# A nanobody against a peptidase M15A C-terminal domain

## The starting design and how it sat

The target was a peptidase M15A C-terminal domain-containing protein from Chloroflexota, possibly only one domain of the full protein. The binder was a nanobody. Structures and outcomes alike were computed, by scoring predicted complexes at the binding interface, and nothing was measured.

Target sequence: MQADAEPGATERAQPSGGDAGDSSDLVCRRPVEDYGRVTLNGETLNRRTLGMLETAMALYAGPADLKRVAQGSYTDAVEGSFGTHAGGGAVDLSIRNPAAPAERLYDEVPALLRALRQAGFAAWYRDWDEVFPGSVPHIHAIAVGDAELSPAARRQLDGPAGYFRGFNGLPLDPPVADAWGGPLVCPWMAEPVVDRGRR

Starting nanobody: QVQLVESGGGLVQPGGSLRLSCVDSRSTLSKYTMNWYRQAPGKERELVAALSDEGITKYADSVKGRFTISRDNAKNTVYLQMRDLKPEDTAVYYCNLLDGDTFKALPWGQGTQVTVSS

Predicted complex (target, then binder):
């Protein structure tokens, strides 16, 4: 069971109304720990991750669709991802414009990453050819605290090139600095959650 | 199942030229990153050229200046123009179309053989 402290939204009184109308209650909201599987855009993820994506969508006011999952969790289908998606919590998100799918919304990337990080993801923009030869631009996101993270995803959070060390998560030597403002550490992330791979 | 169909290979002398083609009958090319790979006997498949859906190209160092990847969206065809061919270019050449949104590749085709020898 998760600890009782709530990230960022602890002073809100009750019930449904307060959360829906005030985005400060959404920042660092503690995820509901539901690991049931769902399908979104043909990809698998757990409900914990889906809930976090929905929180990010509520924080983000732009035209991108944060539920357009390009690669889900619990999959090894993309070899160039090196197993990061083999467990829970990891998703790749399209930055294509839903109203004009030939376009990518590059100008939205800072706002998208901010919303995702505020919702509890480690998140980075991956440029063309950055992950593997021919890889396409996307956002790579890992749901922090997911009990089912793959070992590779845990390393992207807490390894030598990890998010919480201020790096972009890729296994490079030297590690490459995060270009997007550094990690956002929600209060619930600092609680004694034994398998977050913070080391 | 739909497969990519490569063609245009053949036997050529060193210094010669070939143009490889790759066709996918059911896909709209404009949404794919397009790659050419090659595989010589006993070796792993290696990337030769890539063309992103936004027109960005990348080439293996061994073919830069000699090979050009291109596409014709009206014909649903990807090309690899090979010039100044060398014996070390001998391989089966495969095209690969990677979805620009999902990273899913279309199934590999059978490839087209290029043989460079005197």
């Amino acid at each position: 069971m998760q600890a009782d402290a709530e990230p960022g939204a602890t002073e809100r009184a009750q019930p449904s109304g307060g959360d829906a109308g005030d985005s400060s209650d959404l920042v660092c909201r503690r995820p509901v720990e539901d690991y049931g599987r769902v399908t979104l855009n043909g990809e698998t993820l757990n409900r914990r991750t889906l809930g976090m994506l929905e929180t990010a969508m509520a924080l983000y006011a732009g035209p991108a669709d944060l539920k357009r999952v390009a690669q889900g969790s619990y999959t090894d289908a993309v070899e160039g991802s090196f197993g990061t998606h083999a467990g829970g919590g990891a998703v790749d998100l399209s930055i294509r414009n839903p109203a004009a799918p030939a376009e990518r919304l590059y100008d939205e990337v800072p706002a998208l990453l901010r919303a995702l990080r505020q919702a509890g993801f480690a998140a980075w923009y991956r440029d063309w050819d950055e992950v593997f030869p021919g890889s396409v631009p996307h956002i790579h996101a890992i749901a922090v605290g997911d009990a089912e993270l793959s070992p590779a995803a845990r390393r992207q959070l807490d390894g030598p090139a990890g998010y919480f060390r201020g790096f972009n998560g890729l296994p490079l030597d030297p590690p490459v600095a995060d270009a997007w403002g550094g990690p956002l550490v929600c209060p619930w992330m600092a609680e004694p959650v034994v398998d977050r791979g913070r080391r | 199942q739909v497969q990519l169909v490569e063609s245009g290979g053949g036997l050529v002398q060193p210094g010669g030229s070939l143009r490889l083609s790759c066709v996918d009958s059911r896909s709209t090319l404009s949404k794919y990153t397009m790659n050419w790979y090659r595989q010589a006997p006993g070796k792993e498949r290696e990337l030769v050229a890539a063309l992103s859906d936004e027109g960005i190209t990348k080439y293996a160092d061994s073919v830069k200046g000699r090979f050009t990847i291109s596409r014709d969206n009206a014909k649903n065809t990807v090309y690899l123009q090979m010039r100044d061919l060398k014996p070390e270019d001998t391989a089966v050449y495969y095209c690969n179309l990677l979805d620009g949104d999902t990273f899913k590749a279309l199934p590999w085709g059978q490839g087209t053989q290029v043989t460079v020898s005197s």

Residues are numbered sequentially along each chain, not by an antibody scheme. In the starting model, binder CDR2 placed D53 and E54 beside target R104, while I56 and K58 lay against target W128. From CDR3, D101 paired with target R68 and R96, and F103 sat among target A70, V78, D92, V136 and H138. T33 in CDR1 and L47 in the framework met target G134 and P133. Each round below was compared with the best design so far, the baseline.

## Acidic and aromatic residues of CDR2 and CDR3

The first round made the change E54D in CDR2. E54 formed a salt bridge with target R104 and both hydrogen-bonded to and rested on Y106. It seems from the prediction that the E54D variant bound the target far less strongly than the baseline, which was kept. No reliable placement emerged for D54. Aspartate keeps the charge but is shorter, so it probably reached these partners less well.

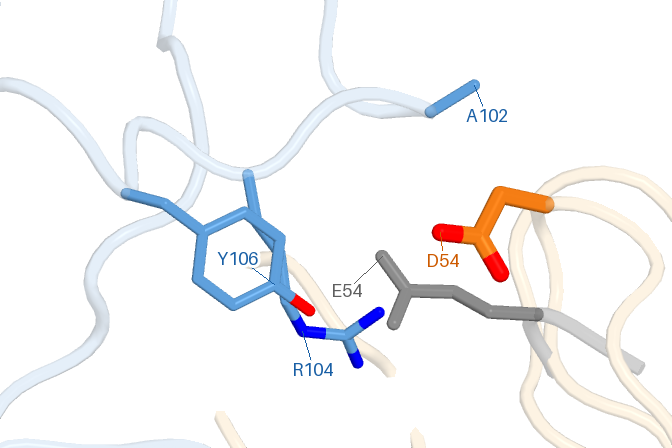
Close-up of E54D, with the old side chain in gray, the new one in orange and target residues A102, R104 and Y106 in blue. Only one of the repeated predictions is pictured each time, with dashes for its possible hydrogen bonds; the text counts only contacts that most of the models share.

The second round turned to CDR3 with D101Y. D101 formed salt bridges with target R68 and R96 and a hydrogen bond to S94. Under D101Y, the interface was predicted to become much weaker, and the baseline stood. The new tyrosine had no dependable pose. The likely reason is the loss of a negative charge between two arginines.

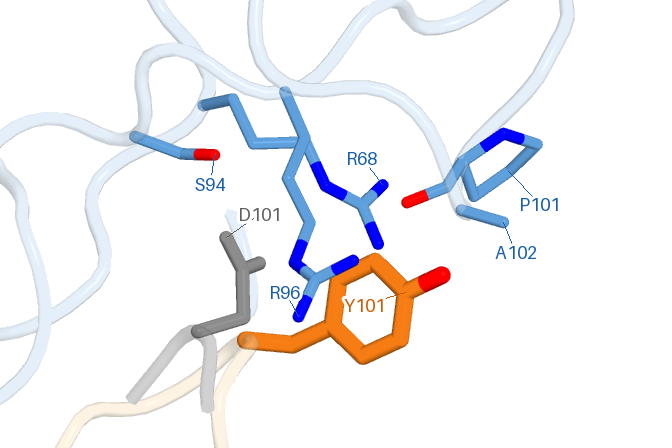
Close-up of D101Y, with target residues R68, S94, R96, P101 and A102.

The third round combined G100F + F103Y, both in CDR3. G100 made only slight contact with target R96, R104 and V136, whereas F103 filled a site lined by A70, V78, D92, V136 and H138. The predicted effect on this binder was a large loss of affinity, and the baseline was unchanged. Neither new side chain was placed with confidence. Added bulk at 100 or a new hydroxyl at 103 could be responsible; the pair does not separate them.

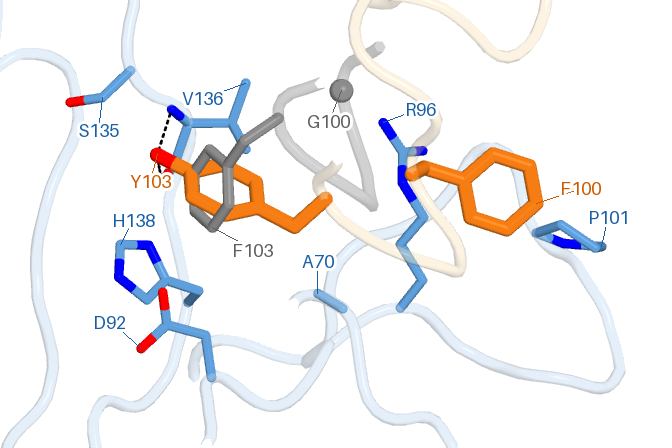
Close-up of G100F + F103Y, with target residues A70, D92, R96, P101, S135, V136 and H138.

The fourth round returned to D101, with its links to target R68, R96 and S94, and made D101L. It seems from the model that this variant bound the target far less strongly than the baseline, which again remained. L101 had no trustworthy position. Leucine, like tyrosine, carries no charge to offer the arginines, which probably explains the drop.

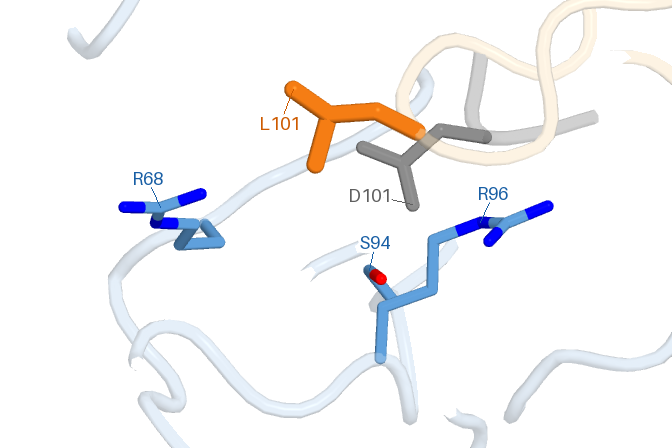
Close-up of D101L, with target residues R68, S94 and R96.

The fifth round joined D53W + F103Y. D53 in CDR2 made salt bridges with target R96 and R104, and F103 occupied the CDR3 site already described. Under D53W + F103Y, the interface was expected to become much weaker, so the baseline was retained. Neither residue settled into a credible pose. D53W removed a charge facing two arginines, a plausible cause, but F103Y may have contributed.

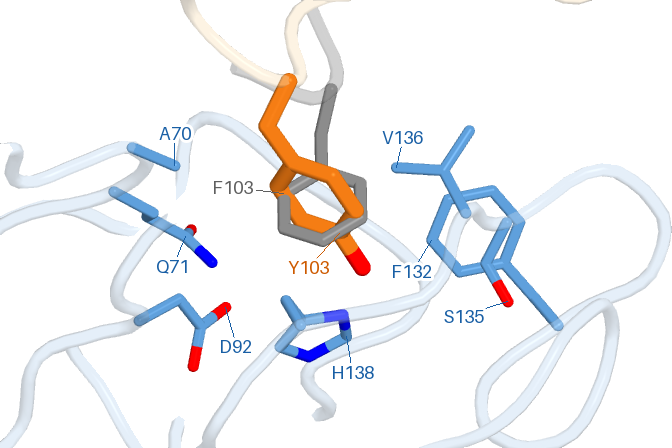
Close-up of F103Y, with target residues A70, Q71, D92, F132, S135, V136 and H138.

## The outer part of CDR2

The sixth round made I56R. I56 had lain against target W128. The predicted effect on this binder was a large gain in affinity, and I56R became the new baseline. R56 kept the contact with W128 and added a salt bridge with target D127. That pairing of opposite charges is the likeliest source of the gain.

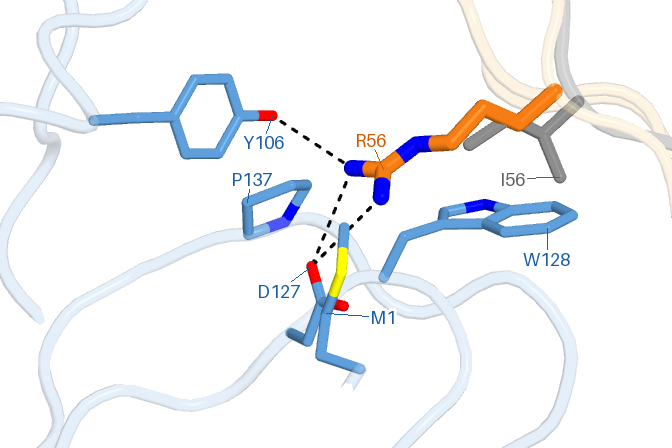
Close-up of I56R, with target residues M1, Y106, D127, W128 and P137.

The seventh round combined R56L + D99T. R56 held target D127 and W128, while D99 in CDR3 only grazed V136. It seems from the prediction that this variant bound less strongly than the baseline, which was kept. L56 still lay against W128 but lost the salt bridge, and T99 grazed V136 as before. The lost charge pair is the probable reason, though D99T was not tested alone.

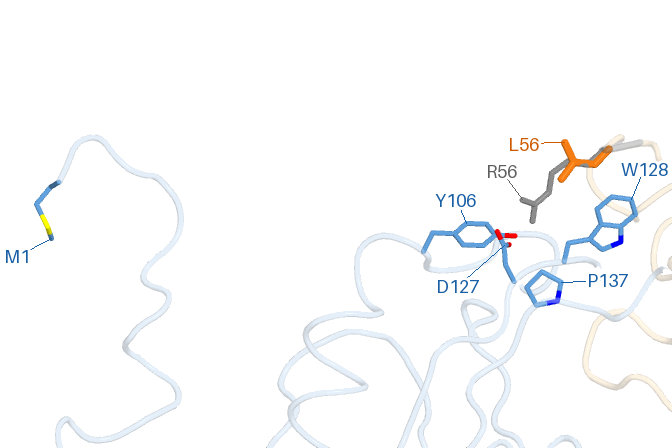
Close-up of R56L, with target residues M1, Y106, D127, W128 and P137.

## Position 33 in CDR1

The eighth round made T33Q. T33 touched target G134. Under T33Q, the interface was predicted to become stronger, and the change was carried forward. Q33 hydrogen-bonded to W128 and to the backbone of G134, although L98 lost its contact with F132. The longer, polar side chain probably allowed the added bonds.

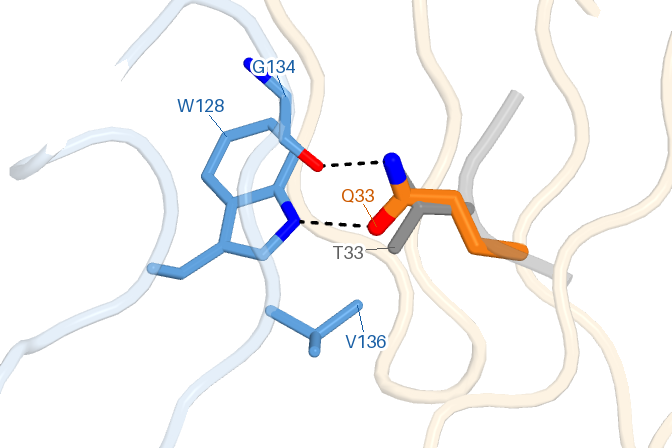
Close-up of T33Q, with target residues W128, G134 and V136.

The ninth round replaced that glutamine, with its bonds to target W128 and G134, through Q33W. The predicted effect was a large loss of affinity, and the baseline stayed. W33 spread over R104, W128, V136 and P137, and Y37 gained a hydrogen bond to the backbone of P133. However, the bonds from Q33 disappeared, and D101 lost its bond to S94 and its packing against R96. These losses may have mattered, but the contacts do not fully explain so large a drop.

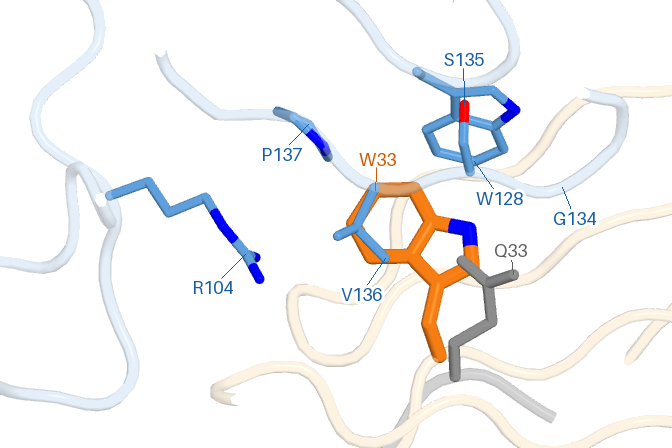
Close-up of Q33W, with target residues R104, W128, G134, S135, V136 and P137.

## Position 50 in CDR2 and position 100 in CDR3

The tenth round made A50V. A50 was only lightly in touch with target W128 and G134. It seems from the model that the variant bound about as strongly as the baseline, which was left in place. V50 rested more fully on both residues, and K58 gained contact with P133. Why this extra contact brought no predicted benefit is not clear from the model.

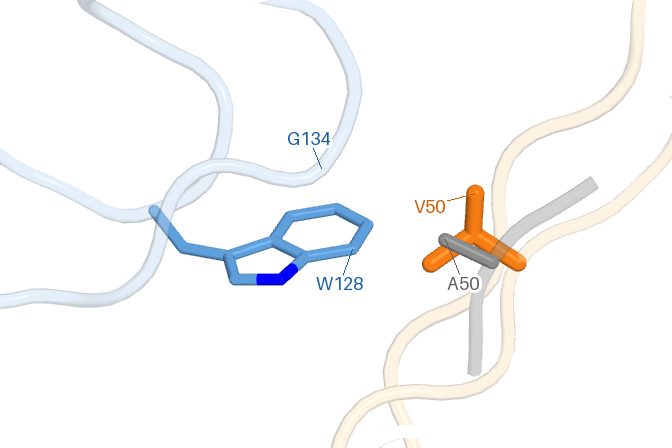
Close-up of A50V, with target residues W128 and G134.

The eleventh round combined A50L + G100V. A50 made the same light contacts, and G100 those with target R96, R104 and V136. Under A50L + G100V, the interface was expected to become stronger, and both changes were carried forward. L50 reached W128, P133 and G134, and V100 lay against R96 and V136; L47 lost P133 and D101 its bond to S94. Larger nonpolar surfaces probably helped, but the shares of the two changes are unknown.

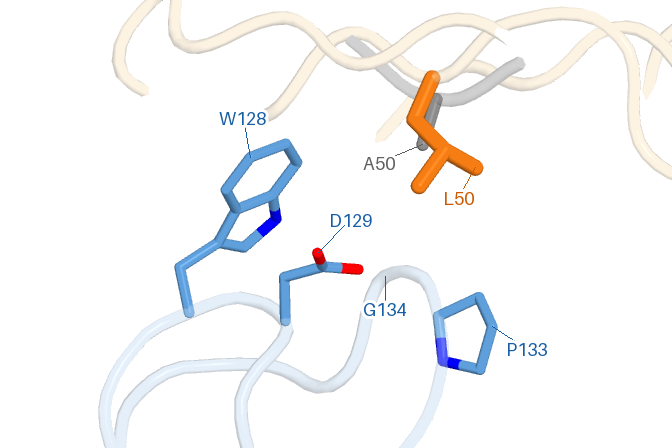
Close-up of A50L, with target residues W128, D129, P133 and G134.

## CDR1 and its neighbours

The twelfth round joined Q33W + M34T. Q33 bonded to target W128 and the backbone of G134, while M34 had no steady target contact. The predicted effect was a large loss of affinity, and the baseline was kept. W33 covered W128, G134, S135, V136 and P137, and L47 regained P133. In exchange, L50 lost P133, S52 lost W128 and R56 lost a hydrogen bond to Y106. The lost contacts may have contributed, but the two changes cannot be separated.

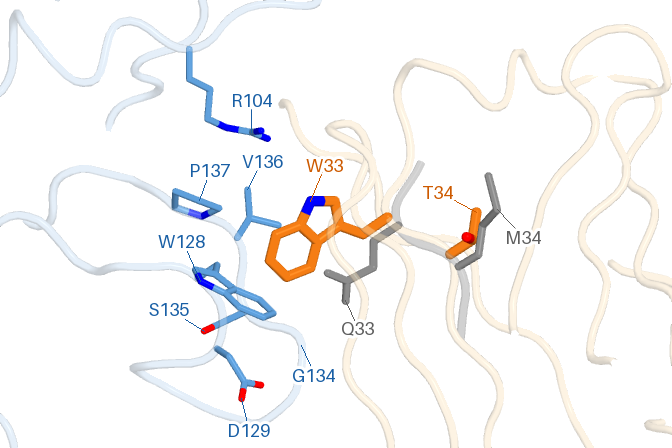
Close-up of Q33W + M34T, with target residues R104, W128, D129, G134, S135, V136 and P137.

The thirteenth round paired Q33W + L98I. Q33 made the same contacts, and L98 in CDR3 only skimmed target G134 and V136. It seems from the prediction that this variant bound more strongly than the baseline, and it became the new one. The binder shifted. W33 met R104, W128, V136 and P137 and hydrogen-bonded to the backbone of G134; I98 reached F132 and V136. N35 and Y37 gained bonds to the backbones of G134 and P133, while L50 lost P133 and G134, and S52 lost W128. The new bonds and nonpolar contacts plausibly outweighed those losses, without showing which change mattered more.

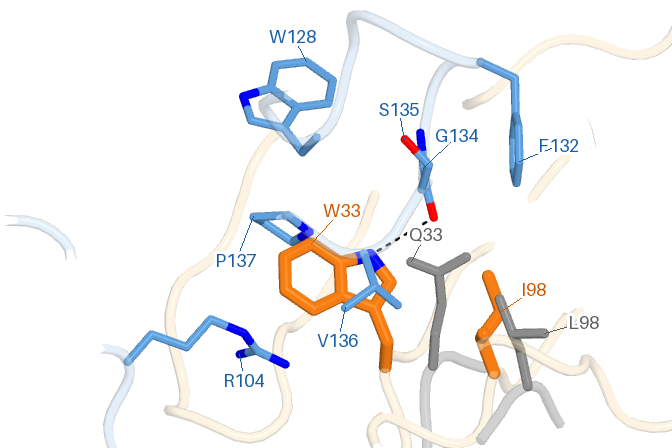
Close-up of Q33W + L98I, with target residues R104, W128, F132, G134, S135, V136 and P137.

## E54 and N35 in the shifted pose

The fourteenth round made E54R. E54 now held target R104 through a salt bridge and a backbone hydrogen bond, and also bonded to Y106. Under E54R, the interface was predicted to become much weaker, and the baseline stood. R54 had no reliable pose. Repulsion between like charges at R104 is the probable reason.

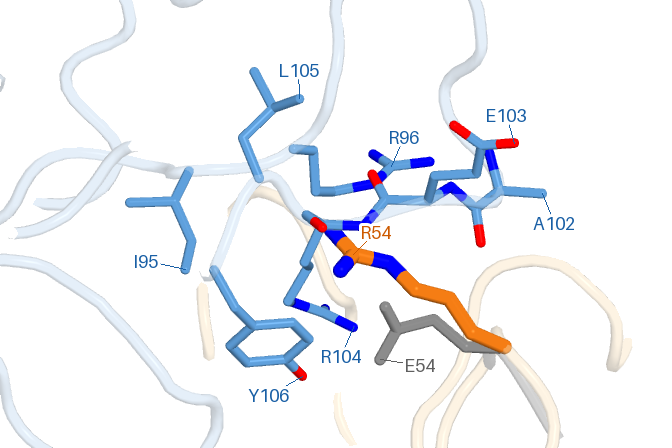
Close-up of E54R laid onto the earlier design's pose, with target residues I95, R96, A102, E103, R104, L105 and Y106.

The fifteenth round combined N35Y + E54Q. N35 bonded to the backbone of target G134, and E54 kept its hold on R104 and Y106. The predicted effect was a large loss of affinity, leaving the baseline unchanged. Neither new residue was confidently placed. Glutamine lacks the charge for R104, a likely factor, but the bulk of Y35 may also have interfered.

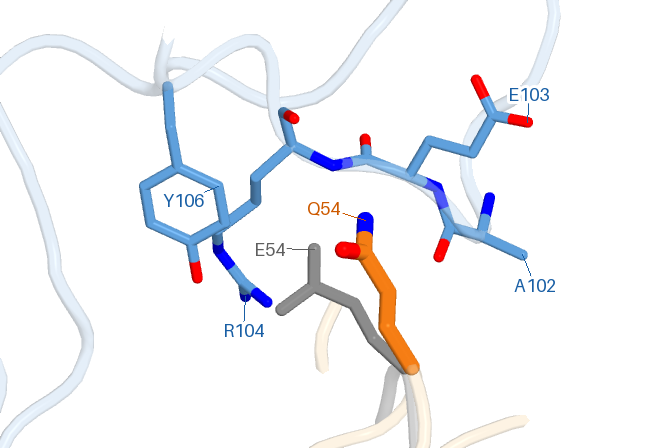
Close-up of E54Q laid onto the earlier design's pose, with target residues A102, E103, R104 and Y106.

## The final design

The best design overall was that of the thirteenth round, carrying T33W, A50L, I56R, L98I and G100V relative to the start. Its predicted binding was far stronger than that of the starting design, and its modelled interface was confident.

Final nanobody: QVQLVESGGGLVQPGGSLRLSCVDSRSTLSKYWMNWYRQAPGKERELVALLSDEGRTKYADSVKGRFTISRDNAKNTVYLQMRDLKPEDTAVYYCNLIDVDTFKALPWGQGTQVTVSS

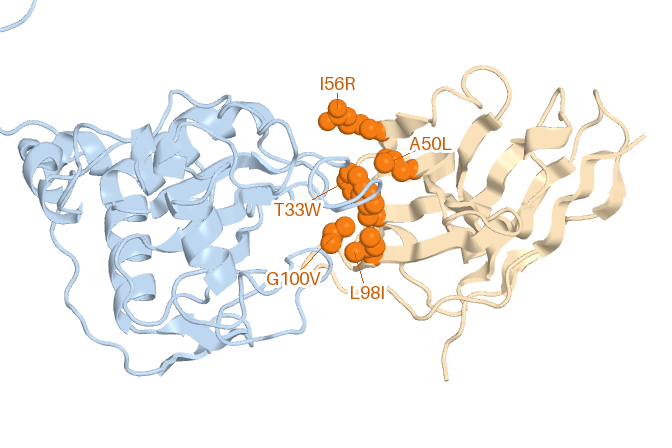
The whole final complex, with the target in pale blue, the binder in pale orange and the side chains that differ from the start as orange spheres.

## What this target wants from a binder

The predictions favor acidic side chains facing the target's arginines. Position 54 favored glutamate: the shorter aspartate and the reversed charge of arginine each fared far worse alone, as did glutamine alongside N35Y. Position 101 favored aspartate over both tyrosine and leucine. D53 probably belongs to the same group, though it was changed only together with F103.

Around target W128, P133 and G134, the predictions favor broad contact combined with hydrogen bonds. At position 33, glutamine improved on threonine, but tryptophan was favored only alongside L98I, after A50L + G100V was in place. It should not be treated as a safe change by itself. Leucine at 50 and valine at 100 were favored as a pair, whereas valine at 50 alone was neutral. Arginine at 56 was favored when it could pair with target D127, but it was not among the main contacts of the final model, so its lasting share is uncertain.

Phenylalanine at 103 is best kept in its largely nonpolar site, with the caution that tyrosine was tried there only in combinations. What the predictions most clearly advise against is removing, shortening or reversing the acid at 54, or replacing the one at 101 with an uncharged residue.